Client: My target is a bacterial acyl carrier protein, and my binder is an antibody Fv.

Target: MEQIRQVIKKFILENILFEDDENALDYDDSFIEKGIIDSTGVLELVNFIEEEFSVSVDDEEMIPENLDSVNKLAGFVNKKKEN

Starting Fv: VH: EVQLVESGGGLIQPGGSLRLSCVVSGFTISDNFMSWIRQAPGKGLEWVSVIRVRGTTSYADSVKGRFTISRDSSQNTLYLQMNSLRAEDTAVYYCARDENKIDAWGQGTLVTVSS VL: DIQMTQSPSPLSASVGDRVTITCQASQDIDKKLNWYQQKPGKAPKLLIHDANRLQAGVPSRFSGSGSGTDFTFTISSLQPEDIATYYCQQRLLGPLTFGGGTKVEIK

This is the structural model for those sequences.
């Protein structure tokens, strides 16, 4: 779980926020509320998740409950891998 | 019943090209991640390429620029176009459903690259 | 890339023996490790996913354990039909790499 969180956080800091400071993003920060992703940015995130972790994100699974924080994403990825 | 049937293997000279096919029944290939995995004679398993539900692809470094994975959803068939073949590409090539785990494999098709 | 090292290879044992195969990852992969069996002349078959979860229809003499970097695959009582090569594969991060395999033979 921690390795999944670190990989997700690094991607967001480097590719969305363009930030070197790890304190710029907490694991529970809402991506939508902090303006980190929008409707176009969510597909970039989903493509990263699918490529990096080799799990699918179905259209029905593209909901804030799964995607809206590092912790939510990591929990979702971990659950998909337990299949 | 899930079935994956590879074909198109054979003997080819270095620098040649082959296209492998995998005809699938029992599930829809475009709803799943599909991979090619190869095994050189007497050697271990090596992942080669994947095509994902959204159509994105990835390749092992050893085959990038030479191999192209694709699919035809109307025929439920996965393809591997192999160009600029080398002796080290000699292997049995398996078609696989490969999302979180590889839970369906074909029987494999042998590709031999030899002078 | 995450490298996977299997041992022993090869392994010879008698029918009824307890067989243990190990797999070591170059970094922490949590429990994201699968085990495959490949019988001579056949395609591989998934036995265990997520380190210790048996696939449906897999005999209970097969088991897996481990977390982090060190994983164990066990056959509690080796049967003649278990002659095969066994592969681990890490599933944490792409590329999803295999171990080199452990060939199990009957003495």
């Amino acid at each position: 779980m921690e390795q999944i969180r670190q990989v997700i956080k690094k991607f967001i800091l480097e590719n969305i926020l363009f930030e070197d400071d790890e304190n710029a993003l907490d694991y529970d920060d809402s991506f939508i509320e902090k303006g980190i992703i929008d409707s176009t940015g969510v597909l970039e995130l989903v493509n990263f998740i699918e490529e990096e972790f080799s799990v699918s994100v179905d259209d029905e699974e593209m909901i804030p409950e799964n995607l809206d924080s590092v912790n939510k994403l990591a929990g979702f990825v971990n659950k998909k891998k337990e299949n | 019943e899930v079935q994956l049937v590879e074909s198109g293997g054979g003997l080819i000279q270095p620098g040649g090209s082959l296209r492998l096919s995998c005809v699938v029944s029992g599930f829809t290939i475009s709803d799943n991640f599909m991979s090619w995995i190869r095994q050189a004679p007497g050697k271990g398993l090596e992942w080669v390429s994947v095509i994902r539900v959204r159509g994105t692809t990835s390749y092992a470094d050893s085959v990038k620029g030479r191999f192209t994975i694709s699919r035809d959803s109307s025929q439920n068939t996965l393809y591997l176009q192999m160009n600029s073949l080398r002796a080290e590409d000699t292997a049995v090539y398996y078609c696989a459903r490969d999302e979180n785990k590889i839970d369906a494999w074909g029987q494999g098709t042998l590709v031999t690259v030899s002078s | 890339d995450i490298q996977m090292t299997q041992s022993p290879s090869p392994l010879s044992a008698s029918v009824g023996d307890r067989v243990t195969i190990t797999c070591q990852a170059s970094q922490d992969i949590d429990k994201k490790l699968n085990w495959y069996q490949q019988k001579p002349g056949k395609a591989p078959k998934l036995l265990i996913h997520d380190a210790n979860r048996l696939q449906a229809g897999v005999p209970s003499r097969f088991s897996g354990s481990g977390s982090g970097t060190d994983f164990t695959f066990t056959i509690s009582s080796l049967q003649p039909e278990d002659i095969a090569t066994y592969y681990c594969q890490q599933r944490l991060l792409g590329p999803l790499t295999f171990g080199g395999g452990t060939k199990v033979e009957i003495k």

Where does it sit?

Consultant: On a largely acidic surface comprising the target's N-terminus, the stretch from V46 to M62, and the C-terminus. All structures and binding outcomes here are computed, not measured. H: and L: mark the antibody's heavy and light chains, target residues have no prefix, and numbering is sequential along each chain.

Client: L:D30 in CDR-L1 hydrogen-bonds to the M1 backbone. Would an L:D30→E design lose grip?

Consultant: No, its predicted grip tightens. Glutamate keeps that bond, adds one to the Q3 backbone and packs against both residues, probably thanks to its longer reach. This becomes the parent sequence.

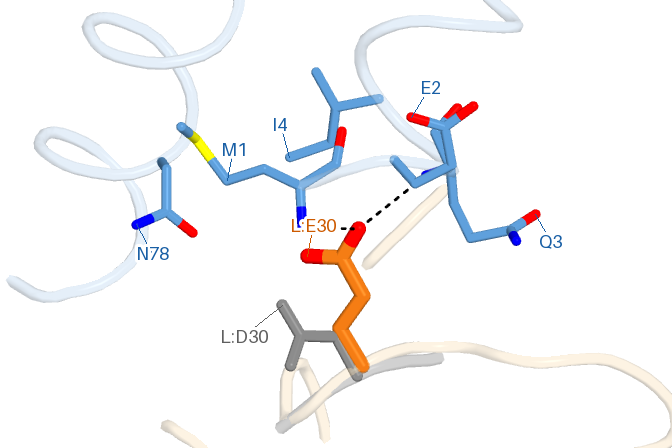
L:D30→E beside M1, Q3 and I4, with the old side chain gray, the new one orange and target residues blue. Throughout, dashed lines are the polar contacts of just the one model drawn; the discussion ignores those that don't recur across predictions.

Client: H:F33 in CDR-H1 lies against E50, S54, V55 and S56. Would swapping the parent sequence for H:F33→Y improve our hit?

Consultant: No, the prediction is a major setback. Tyrosine hydrogen-bonds to the backbone from S54 to S56 but leaves E50, and H:R54 loses its salt bridge with D59. Accommodating the hydroxyl may disturb the neighbors. Phenylalanine stays.

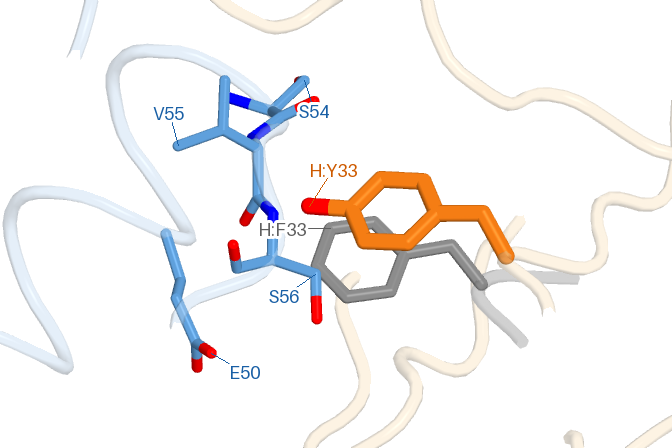
H:F33→Y with E50, S54, V55 and S56.

Client: L:R91 in CDR-L3 hydrogen-bonds to K81 through its own backbone. Would you expect L:R91→H to help engagement?

Consultant: No, it should hinder it in this parent sequence. Histidine keeps that bond and adds another to K81, but H:E99 loses its bond to S54 and L:H49 its bond to E82. Those losses may outweigh the gain, so arginine stays.

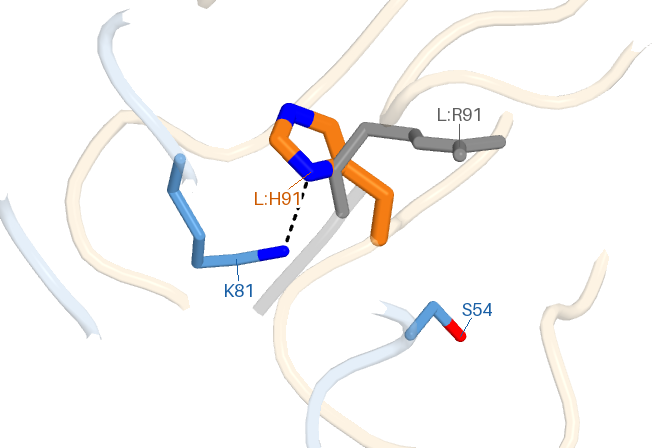
L:R91→H with S54 and K81.

Client: H:N100 in CDR-H3 rests on K81 and bonds to its backbone. What's the verdict on H:N100→Q?

Consultant: Unfavorable: weaker predicted binding. Glutamine bonds to the K81 side chain and S54 backbone instead, while H:F33 leaves E50 and L:E30 loses part of its N-terminal hold. The longer amide may shift how the Fv sits. We keep asparagine.

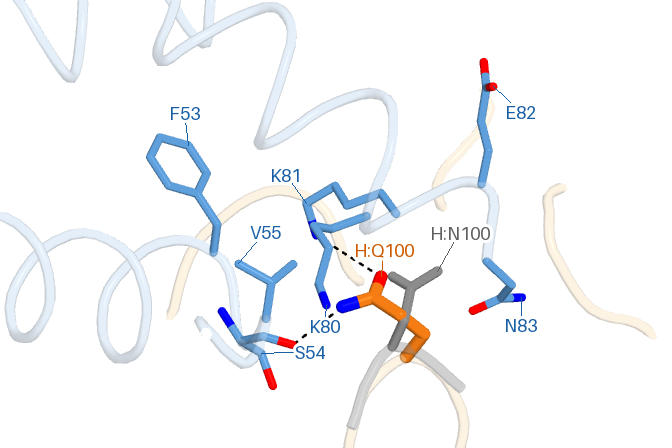
H:N100→Q among S54, K80, K81 and N83.

Client: H:R52 in CDR-H2 packs against E50 and E51. Would H:R52→Y be worth keeping?

Consultant: No, predicted binding declines sharply. The variant cannot be placed reliably on the target, so its contacts are unknown. A flexible, positive side chain plausibly suits these glutamates better than a neutral ring, and arginine remains.

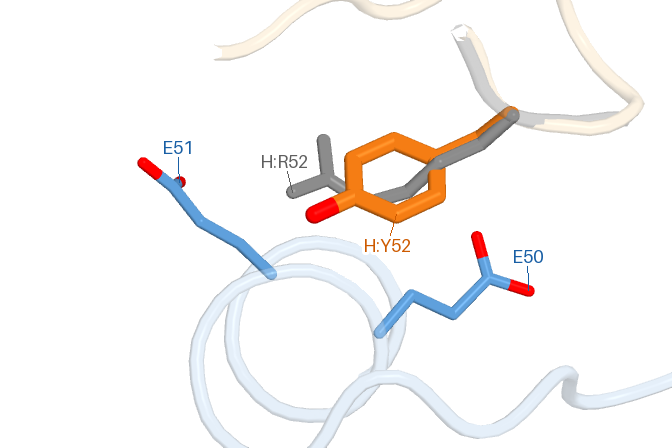
H:R52→Y overlaid on the parent sequence's pose, near E50 and E51.

Client: L:K32 in CDR-L1 hydrogen-bonds to N78 and leans on K81. Would L:K32→W loosen the grip?

Consultant: No, the modelled grip tightens. Tryptophan gives up the hydrogen bond but spreads across N78, K81 and E82. L:K31 gains a salt bridge with E82, and the acidic L:D50 no longer sits close to that glutamate. Broader packing and better charge pairing probably both contribute. The substitution joins L:E30 in the parent sequence.

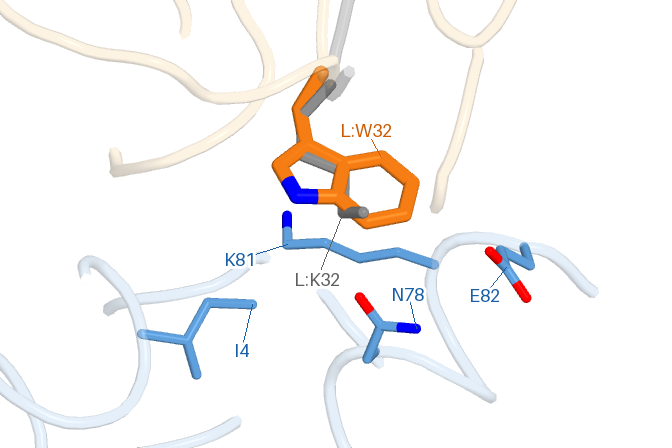
L:K32→W with I4, N78, K81 and E82.

Client: L:L93 in CDR-L3 nestles against V7, E52 and F53. Would L:L93→Y be an improvement?

Consultant: No, a predicted setback. Tyrosine touches the same residues, while L:E30 loses its packing against M1 and L:W32 against N78. Leucine appears to fill this partly hydrophobic spot well, and a bigger ring may displace CDR-L1. Leucine stays.

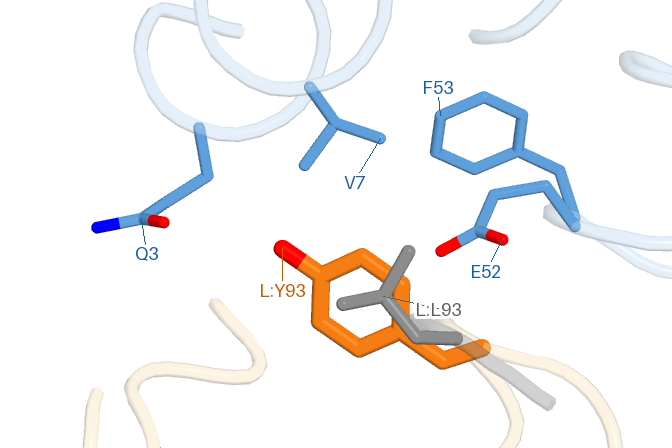
L:L93→Y with Q3, V7, E52 and F53.

Client: L:R91 still holds K81 through its backbone. Should L:R91→K help?

Consultant: Predicted engagement seems unaffected. Lysine retains that bond and adds one to the K81 backbone, while H:N100 trades K80 for bonds with S54 and K81. The extra bonds bring no evident benefit, and the parent sequence is unchanged.

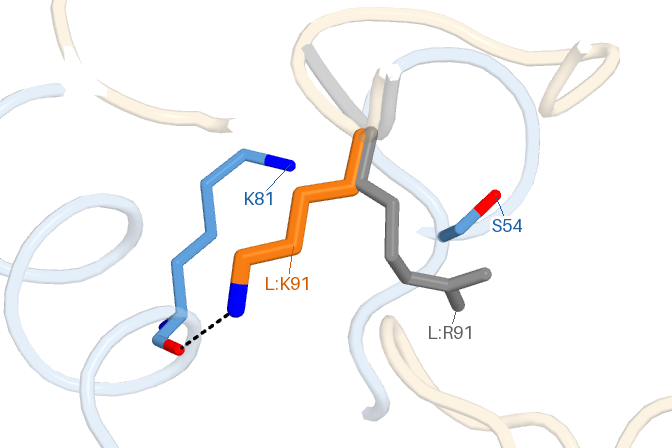
L:R91→K with S54 and K81.

Client: L:D28 in CDR-L1 sits against Q3. What's the verdict on L:D28→Y?

Consultant: Unfavorable: binding is predicted to weaken. Tyrosine packs against Q3 and bonds to it through its own backbone, but L:E30 loses its Q3 contacts and its packing with M1. The ring seems to compete with that glutamate, so we retain aspartate.

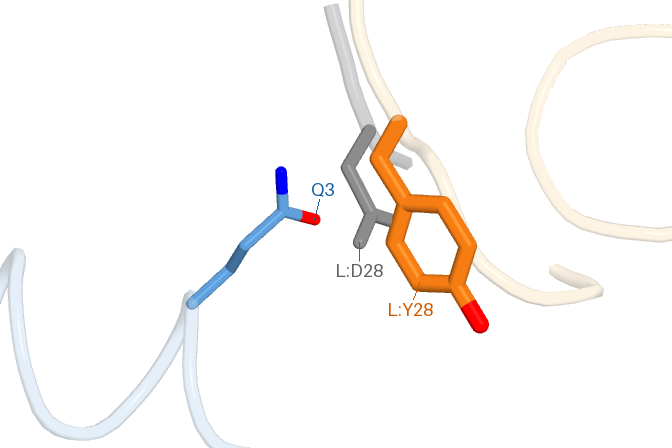
L:D28→Y beside Q3.

Client: H:K101 in CDR-H3 only grazes N83. Is H:K101→D worth adopting?

Consultant: Not especially; computed binding barely changes. Aspartate finds no lasting partner on the target, and H:E99 loses its bond to the S56 backbone. Tolerating a charge reversal suggests this position is peripheral. Lysine stays.

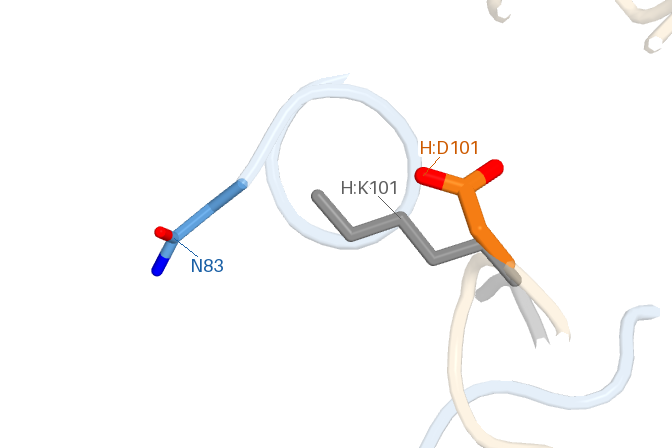
H:K101→D near N83.

Client: H:R54 in CDR-H2 forms salt bridges with E50 and D59, packs against V46 and E50, and bonds to the V57 backbone. Would H:R54→W lose grip?

Consultant: Yes, the predicted grip loosens greatly. Tryptophan still bonds to V57, hydrogen-bonds to E50 and packs against E50, D59 and M62, but both salt bridges disappear. Packing apparently cannot replace positive charge between these carboxylates. We keep arginine.

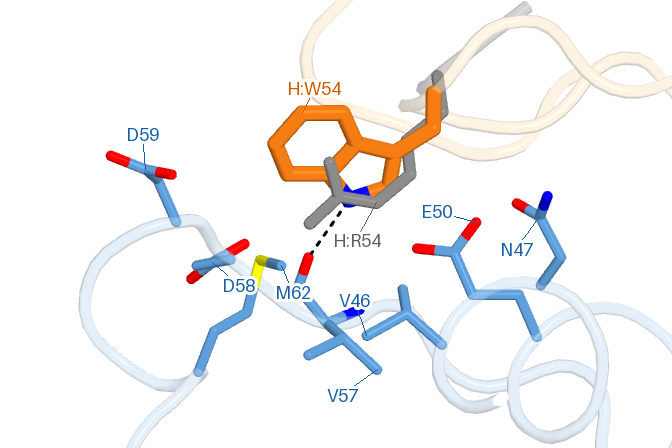
H:R54→W among V46, E50, V57, D59 and M62.

Client: Would replacing that same salt-bridging arginine through H:R54→S improve our hit?

Consultant: No, it is a predicted setback, though milder than tryptophan. Serine scarcely reaches E50, and H:E99 loses its bond to the S56 backbone. Both substitutions remove the charge, and tryptophan's bulk may impose a further cost. Arginine remains.

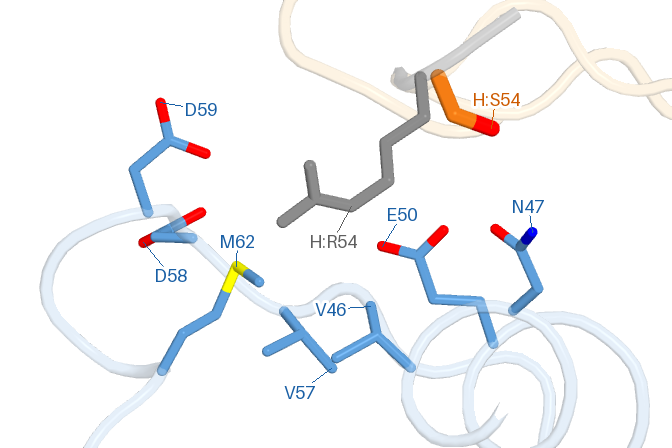
H:R54→S among V46, E50, V57 and D59.

Client: L:G94 in CDR-L3 makes a backbone-to-backbone hydrogen bond with E52. Would you expect L:G94→K to help?

Consultant: No, modelled engagement is about the same. Lysine preserves the bond, packs against E51 and E52 and forms a salt bridge with E51, while L:L96 leaves S54. The bridge may be too exposed to water to add much. Glycine stays.

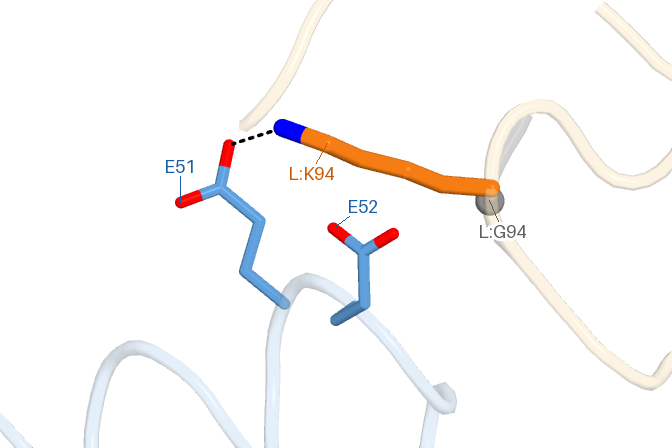
L:G94→K with E51 and E52.

Client: The parent sequence now carries L:W32, and L:R91 retains its backbone bond to K81. What's the verdict on L:R91→H here?

Consultant: Favorable: stronger predicted binding, and this becomes the parent sequence. Histidine keeps the backbone bond, while H:N100 leaves K80 and bonds to K81 and the S54 backbone. Lysine brought a similar rearrangement without benefit, so contacts alone don't explain the gain. Histidine was unfavorable alongside L:K32, which suggests that its value depends on the residue at L:32.

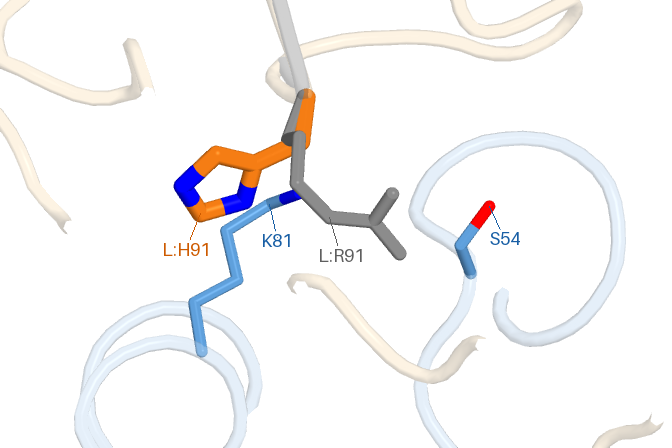
L:R91→H with S54 and K81.

Client: L:W32 covers N78, K81 and E82. Would L:W32→Y be worth keeping?

Consultant: No, predicted binding declines. Tyrosine hydrogen-bonds to N78 and packs against I4 and K81, but leaves E82, and L:E30 loses a bond to the I4 backbone. Both lysine and tyrosine bond to N78 yet fare worse than tryptophan, so broad coverage seems to matter more. Tryptophan stays.

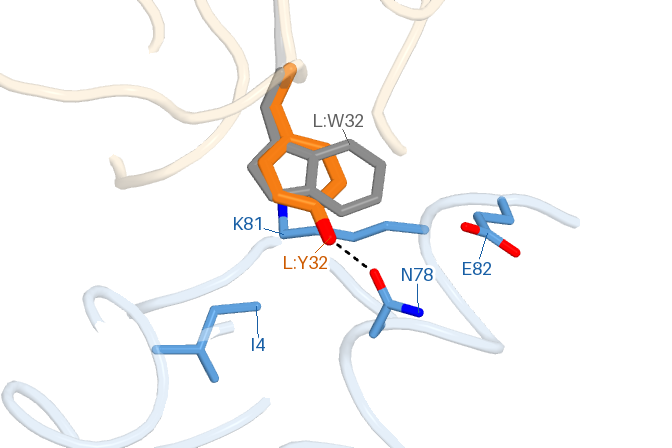
L:W32→Y with I4, N78, K81 and E82.

Client: Which design is best overall?

Consultant: The one combining L:D30→E, L:K32→W and L:R91→H. It is predicted to bind far better than the starting Fv, with a confidently modelled interface.

Final Fv: VH: EVQLVESGGGLIQPGGSLRLSCVVSGFTISDNFMSWIRQAPGKGLEWVSVIRVRGTTSYADSVKGRFTISRDSSQNTLYLQMNSLRAEDTAVYYCARDENKIDAWGQGTLVTVSS VL: DIQMTQSPSPLSASVGDRVTITCQASQDIEKWLNWYQQKPGKAPKLLIHDANRLQAGVPSRFSGSGSGTDFTFTISSLQPEDIATYYCQQHLLGPLTFGGGTKVEIK

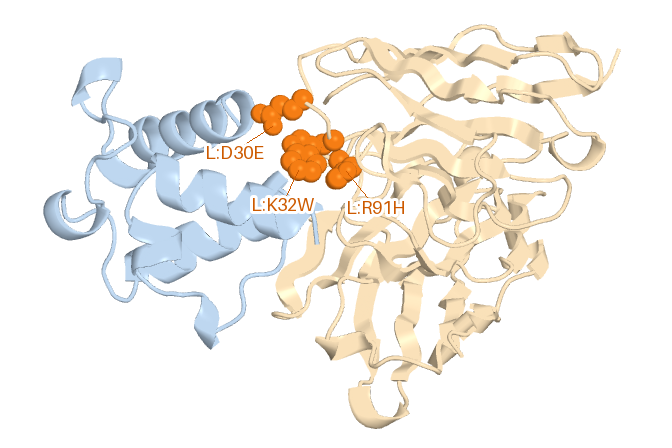
The final complex, with the target pale blue, the binder pale orange and side chains that differ from the start as orange spheres.

Client: So what does this target want from a binder?

Consultant: The predictions favor arginines facing its acidic patch: H:R54 between E50 and D59, and H:R52 against E50 and E51. Along S54 to S56, they favor a plain phenyl ring at H:F33, with H:E99 supplying hydrogen bonds, and nearby the short amide of H:N100. The N-terminus suits the reach of L:E30, while V7 and F53 suit the aliphatic L:L93. The C-terminal helix favors the broad ring of L:W32, with L:K31 pairing with E82 and L:H91 preferred only in the tryptophan background.

The models argue against removing either CDR-H2 arginine, lengthening H:N100, or putting tyrosine at H:F33, L:D28, L:W32 or L:L93. The charge changes tried at H:K101 and L:G94 make little predicted difference. Judge a new contact by what happens around it, since several designs gain a hydrogen bond yet are predicted to bind less well.